Designing a minibinder against dehydrogenase/reductase SDR family member 4

The target was dehydrogenase/reductase SDR family member 4 from Rhabditida.

Target sequence: MGSVKFLTDRVAVVTASTKGIGFAIAKRLGLDGASVVVSSRKKKNVDDALTALKNEGIECGGVVAHVGIDEDRKKLINYVMERYGKLDILVSNAAVNPTHGNLMEVTDSQWDKLLSVNVRSAFLLTQEAVPHLEKSGNGNIVFVSSVAGYSPIEGIGAYSIMKTALLGINKSLSQNLARKNIRVNAIAPDF

Starting binder sequence: GRRYLLNEKTVKVAIQDDGDEVTVNFPDVELSDDDRPVKVPVTVTDEDGNTYESNAYLKALDDDRAYVSVPVKDDDGDPEFELVSLPIRPLR

Folding the sequences together gives this model.
Amino acid sequence: MGSVKFLTDRVAVVTASTKGIGFAIAKRLGLDGASVVVSSRKKKNVDDALTALKNEGIECGGVVAHVGIDEDRKKLINYVMERYGKLDILVSNAAVNPTHGNLMEVTDSQWDKLLSVNVRSAFLLTQEAVPHLEKSGNGNIVFVSSVAGYSPIEGIGAYSIMKTALLGINKSLSQNLARKNIRVNAIAPDF
Amino acid sequence: GRRYLLNEKTVKVAIQDDGDEVTVNFPDVELSDDDRPVKVPVTVTDEDGNTYESNAYLKALDDDRAYVSVPVKDDDGDPEFELVSLPIRPLR
Repeated sequence: MGSVKFLTDRVAVVTASTKGIGFAIAKRLGLDGASVVVSSRKKKNVDDALTALKNEGIECGGVVAHVGIDEDRKKLINYVMERYGKLDILVSNAAVNPTHGNLMEVTDSQWDKLLSVNVRSAFLLTQEAVPHLEKSGNGNIVFVSSVAGYSPIEGIGAYSIMKTALLGINKSLSQNLARKNIRVNAIAPDF
Repeated sequence: GRRYLLNEKTVKVAIQDDGDEVTVNFPDVELSDDDRPVKVPVTVTDEDGNTYESNAYLKALDDDRAYVSVPVKDDDGDPEFELVSLPIRPLR
């Protein structure tokens, strides 16, 4: 018959997961046995990602959500709980980079967007998820940083700052959530 | 220092936040391993076939890959830079 897959009966949500590295993470989790929830800001892209995952035999769901919007973070978590009744894995992958150029010329508006989407939303989504991850008994949070968070690249310094901030969030939350049996890790994909 | 060329000059790039794809056309460009990112004019074609001119930023990371900062527009029309790698080859 078959062997039990590593993530059988686990439920994961991955943000910004209809293309690129977020989709690759969602697909890997699904191939390892998890039920996966994908999300992005566009319905068509969510639907296409669901089709692709279903073609691989992966149990999946999808949510149109902007992680920077309070109601959408709640919608995302509520969908996972309504459809699957639990949450075991949160992968925060959503990111934006509105700038390229001299770091001293980053505008207030660009700075606010960078902080809001790359840092604040990742933390706030974690706050929404923690009660459910605790009930898992073996919860896991992954923040998708970047090699740019370790070694800044000229021209995208503000983005690099945000990716470095995720490493700090990882370290603080790892300590804070340990007694709830929630593991917290960051990964730094290469480009 | 060493010089590099792009292997392919027409590439598809996914916008991370919403998952749309754009097609980016690069001119002939030589990269150096010691240079800061170079600003390169590109033509971007969205999924609807609309084309606009903008500027990408390229820097060799190693003998095989260049970092590329690609100008796109999100669903609200706001500027965004998608960060990808593209294959390159050494000239020497």

Every structure described here, and every gain, loss or lack of change, was estimated by computation rather than measured.

Trial 1 made the binder edits D18N, F81L and L83K, and the design ranked far lower than the start. It could not be placed reliably, so only the old contacts offered clues. Binder D18, in a loop, had lain against target K42. On the binder's eighth strand, F81 had rested on target P98, T99 and H100, and L83 on target I156, Y159 and F191. A charged lysine plausibly suited that last, hydrophobic patch poorly, but the edits were not separated.

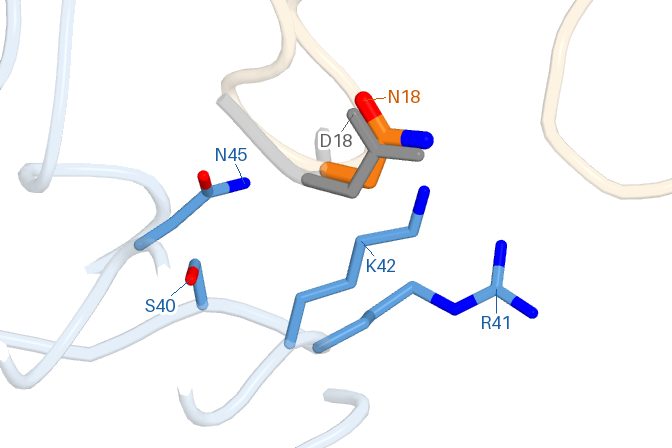
Binder edit D18N near target S40, K42 and N45, with the old side chain gray, the new one orange and target residues blue. Dashes in these pictures mark polar contacts in a single prediction; a bond that most other predictions lack is treated as absent in the text.

Trial 2 applied D18T and F81P to the starting design and was predicted to weaken binding greatly, again leaving the binder's placement uncertain. Binder F81 had formed a backbone hydrogen bond with target N97. Proline lacks an amide hydrogen and distorts strands, so it may have broken that pairing. Both edits were dropped.

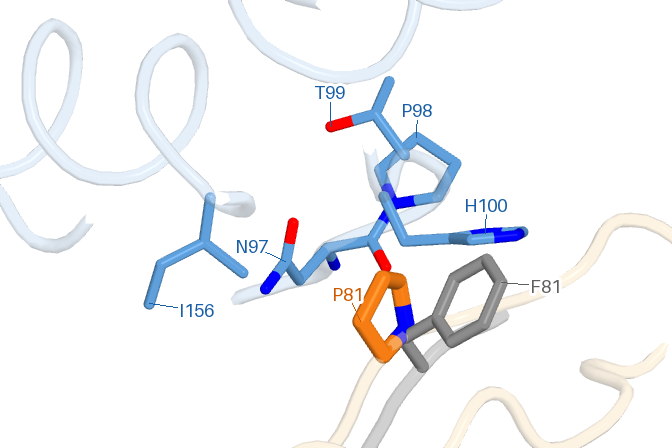
Binder edit F81P near target N97, P98, T99 and H100.

With Q16R, L61F and E80P, trial 3 ranked far lower than the start. No trustworthy complex emerged. Previously, binder Q16 and E80 had hydrogen-bonded to the backbones of target N93 and N97, respectively, while binder L61 only grazed target F191. Either larger side chain, or the proline in a strand, could have spoiled the fit.

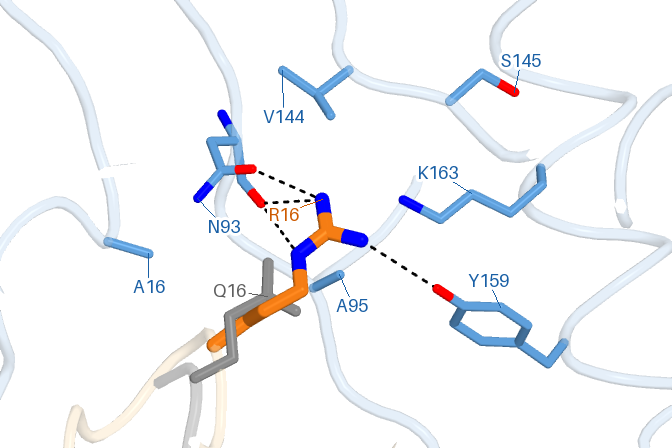
Binder edit Q16R near target N93, A95, Y159 and K163.

Trial 4 introduced K9L on the binder's second strand and left the ranking essentially unchanged. Neither lysine nor leucine held a lasting contact with the target, which probably explained the indifference. The starting design remained the running best.

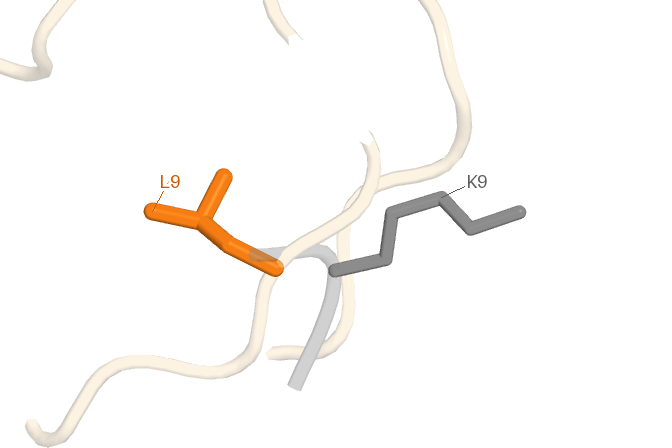
Binder edit K9L, with no target residue close enough to be drawn.

Trial 5 combined D17E, E80L and F81Y, which together were predicted to strengthen binding. In the binder's loop, E17 kept the salt bridge to target R41 and added a backbone hydrogen bond with it. Binder L80 gave up glutamate's hydrogen bond to target N97 but lay against target V96 and P98, suitably nonpolar partners. Binder Y81 preserved the contacts of phenylalanine. No edit could be credited alone, and all three entered the running best.

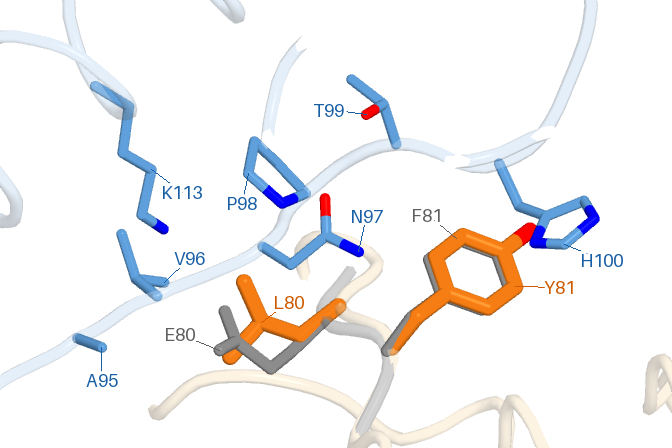
Binder edits F81Y and E80L near target V96, N97, P98 and H100.

In trial 6, L61A on the sixth strand ranked higher and was carried forward. Leucine had only brushed target F191, and alanine made no steady contact, so the benefit was presumably indirect. Binder Y67 shifted from target I156 and F191 to V147, binder L83 reached target I153, and binder S69 lost its hydrogen bond to target H100. The smaller residue may have let the sheet settle differently.

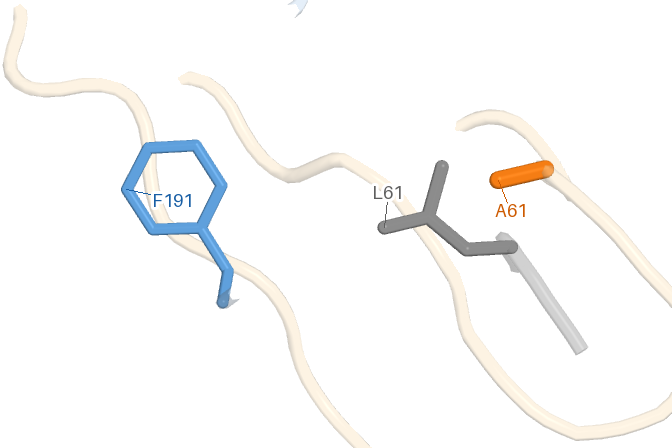
Binder edit L61A near target F191.

Trial 7 paired E21M with K59L and ranked far lower than the running best. Binder M21 still lay against target K19, and L59 gained hydrophobic contact with target I153 and I156. Elsewhere, however, binder Q16 lost its hydrogen bonds to target N93, and binder E17 lost its packing against target R41. Closer contact in one place may have pulled the loop out of position in another. Neither edit was kept.

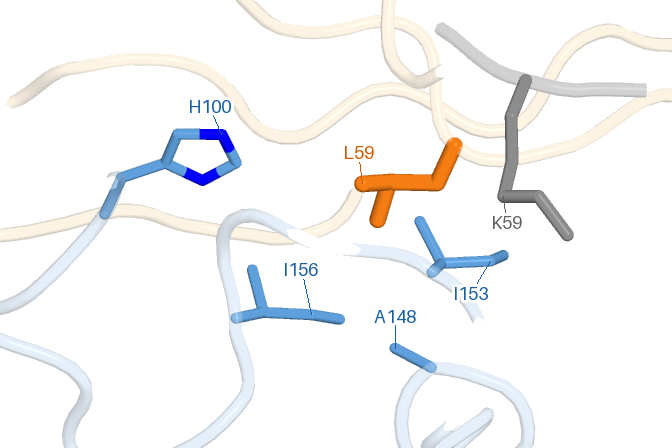
Binder edit K59L near target I153 and I156.

The edits of trial 8, P37E and L83V, were predicted to strengthen binding and joined the running best. Binder loop position 37 exchanged contact with target E154 for a hydrogen bond to target H100, which proline's side chain could not offer. Binder V83 let go of target I153 but still met I156 and F191, and valine generally suits strands. Binder S69 regained its bond to target H100, and binder Y67 bonded to target D190. Either edit might have driven the gain.

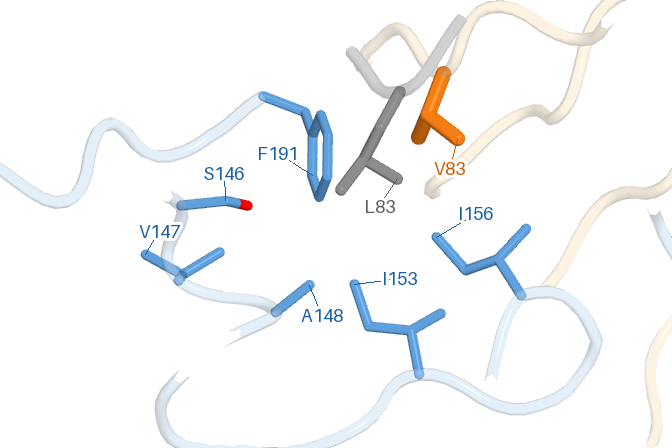
Binder edit L83V near target I153, I156 and F191.

Trial 9 brought in A14E, D18N and E21K, and the result ranked far lower. Binder E14 and K21 both stayed against target K19, and E14 added a hydrogen bond to the backbone of target G20. Binder N18 kept its backbone bond to target N45 but lost the one to S40. That loss, or setting a positive charge beside the target's lysine, may have outweighed the additions. The edits were discarded.

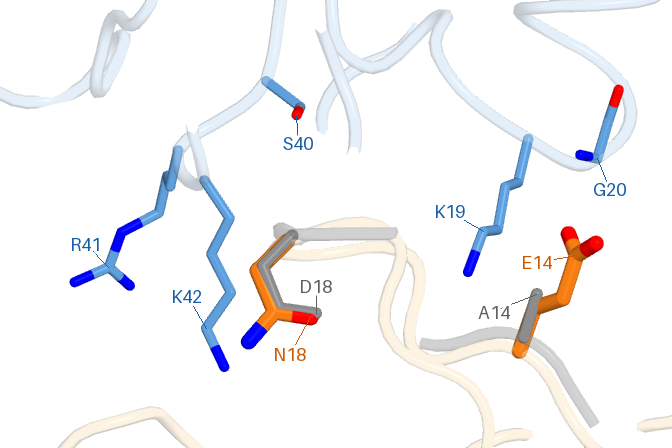
Binder edits D18N and A14E near target K19, G20, S40 and K42.

For trial 10, A14P, V83L and L86V were predicted to weaken binding sharply. Binder positions 14 and 21 both lost contact with target K19. Binder L83 met the same target residues as valine had, and position 86 remained away from the interface. Proline within the second strand was a reasonable suspect, although the return to leucine could have contributed. The running best stood.

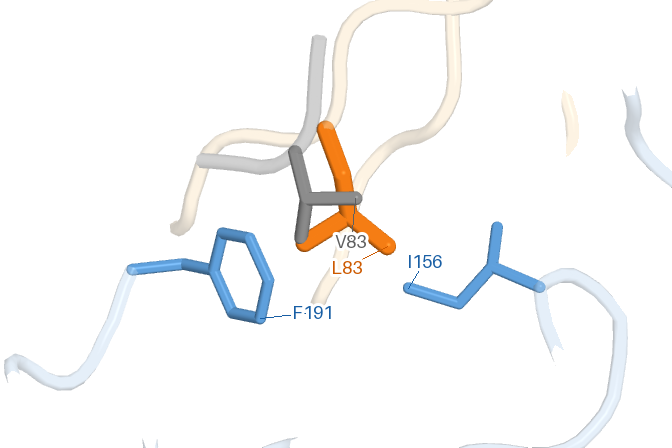
Binder edit V83L near target I156 and F191.

Trial 11, with E37P, R65F and D74N, ranked far lower and was set aside. Each edit removed a polar link: the hydrogen bond from binder E37 to target H100, and the salt bridges from binder R65 to target D190 and from binder D74 to target K113. The replacements made little or no contact. New salt bridges from binder D76 and D78 apparently could not compensate.

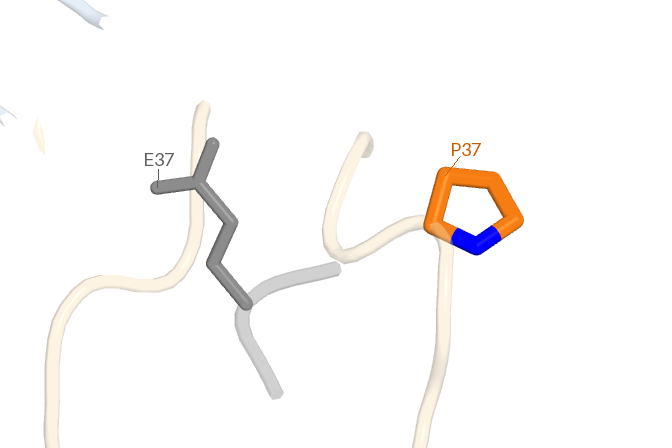
Binder edit E37P, with the old binder laid onto the new pose and no target residue close enough to be drawn.

Trial 12 tested Q16F, G19N and D75Q, which were predicted to weaken binding substantially and were not kept. Binder F16 touched target I21, N93 and A95, but its ring could not reproduce glutamine's hydrogen bonds to N93. Binder Q75 lacked the charge for the former salt bridge to target K42. Although binder N19 added hydrogen bonds to target T18, neighboring binder D18 lost its backbone bond to target S40. The new contacts seemed a poor trade for the old ones.

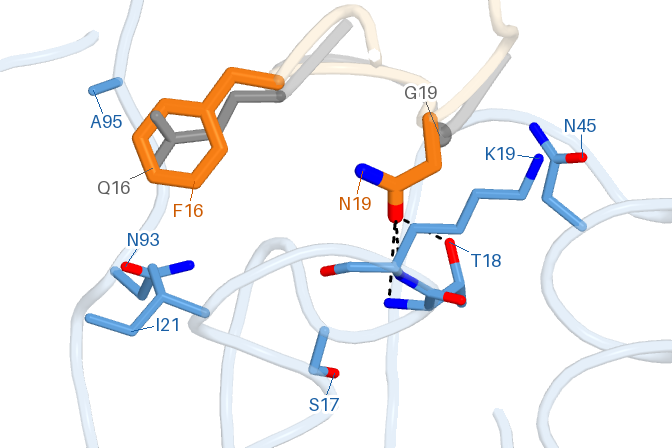
Binder edits Q16F and G19N near target T18, K19, N93 and A95.

Trial 13 made E17Y, D18T and D75F, ranked higher and became the running best. Binder Y17 surrendered the salt bridge to target R41 but spread across target R41, H66, V96, K113 and V117, hydrogen-bonding to H66 and, through its backbone, to R41. Binder F75 traded a salt bridge for packing against target R41 and K42, whose long side chains offer surfaces that suit aromatic rings. Binder D74 picked up a salt bridge to target R41. Binder T18 kept the backbone bonds to target S40 and N45, suggesting in hindsight that proline was the greater problem in trial 2.

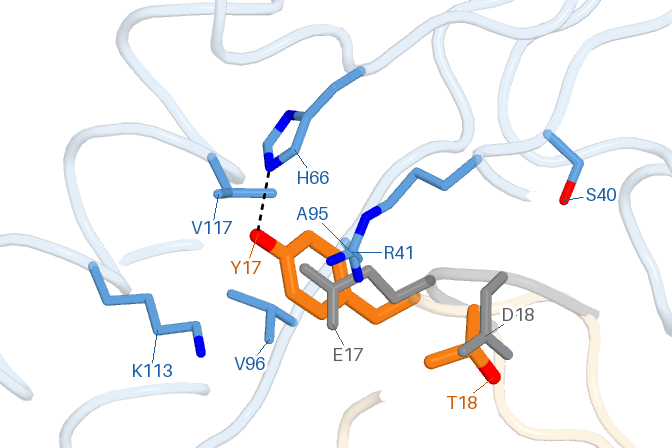
Binder edits E17Y and D18T near target S40, R41, H66 and V96.

In trial 14, Y17W and F75L made no appreciable difference to predicted binding and were not adopted. Binder W17 reached target V67 and A94 but lost tyrosine's hydrogen bonds and its contact with target K113. Binder L75 retained target R41 but not K42. The gains and losses may have roughly cancelled.

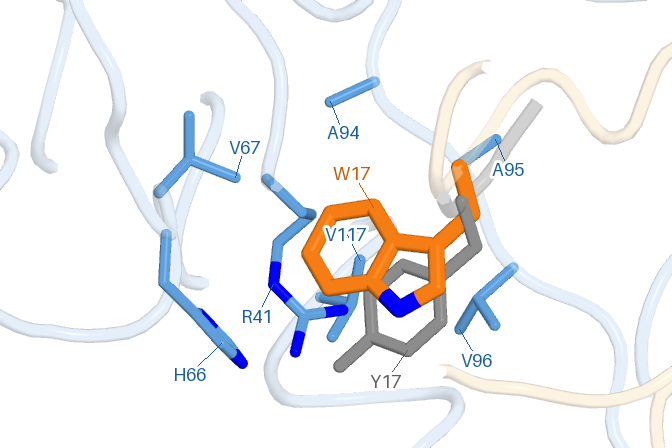
Binder edit Y17W near target R41, H66, V67 and A94.

Trial 15 placed Y67L on the seventh strand and ranked about level with the running best. Leucine kept contact with target F191 but lost target I153 and the hydrogen bond to target D190, implying that these added little in this setting. Tyrosine was retained.

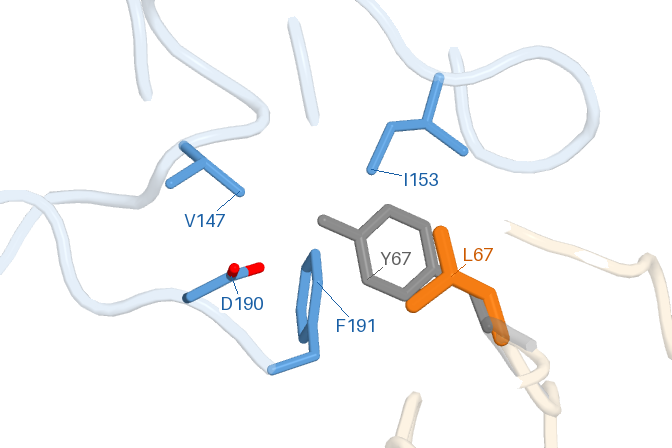
Binder edit Y67L near target I153, D190 and F191.

The best design overall came from trial 13. It ranked far higher than the start, had a confidently predicted interface, and differed from the start by D17Y, D18T, P37E, L61A, D75F, E80L, F81Y and L83V.

Final binder sequence: GRRYLLNEKTVKVAIQYTGDEVTVNFPDVELSDDDREVKVPVTVTDEDGNTYESNAYLKAADDDRAYVSVPVKDFDGDPLYEVVSLPIRPLR

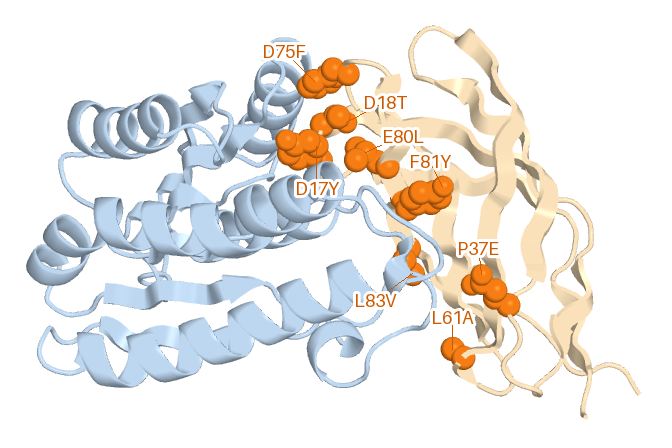
The whole final complex, with the target pale blue, the binder pale orange and side chains that differ from the start as orange spheres.

The predictions favored a binder whose residues 16 to 20 were anchored by hydrogen bonds: glutamine at 16 for target N93, and aspartate or threonine at 18 with its backbone bonded to target S40 and N45. They also favored an aromatic residue at 17 among target R41, H66 and V96, and a nonpolar one at 75 against target R41. Along the binder's eighth strand, the preferred combination was leucine at 80 for target V96 and P98, an aromatic residue at 81 paired with the backbone of target N97, and valine at 83 for target I156 and F191.

Around these, the higher-ranked designs had a small residue at binder position 61 and polar links from binder E37, R65 and D74 to target H100, D190 and K113, respectively, while binder positions 9 and 67 tolerated leucine. The predictions disfavored designs with proline at strand positions 14, 80 or 81, lysine at 21 or 83, or extra hydrophobic contact gained while losing the bonds to target N93. Most of these preferences came from grouped edits, so they applied more firmly to the combinations than to any single residue.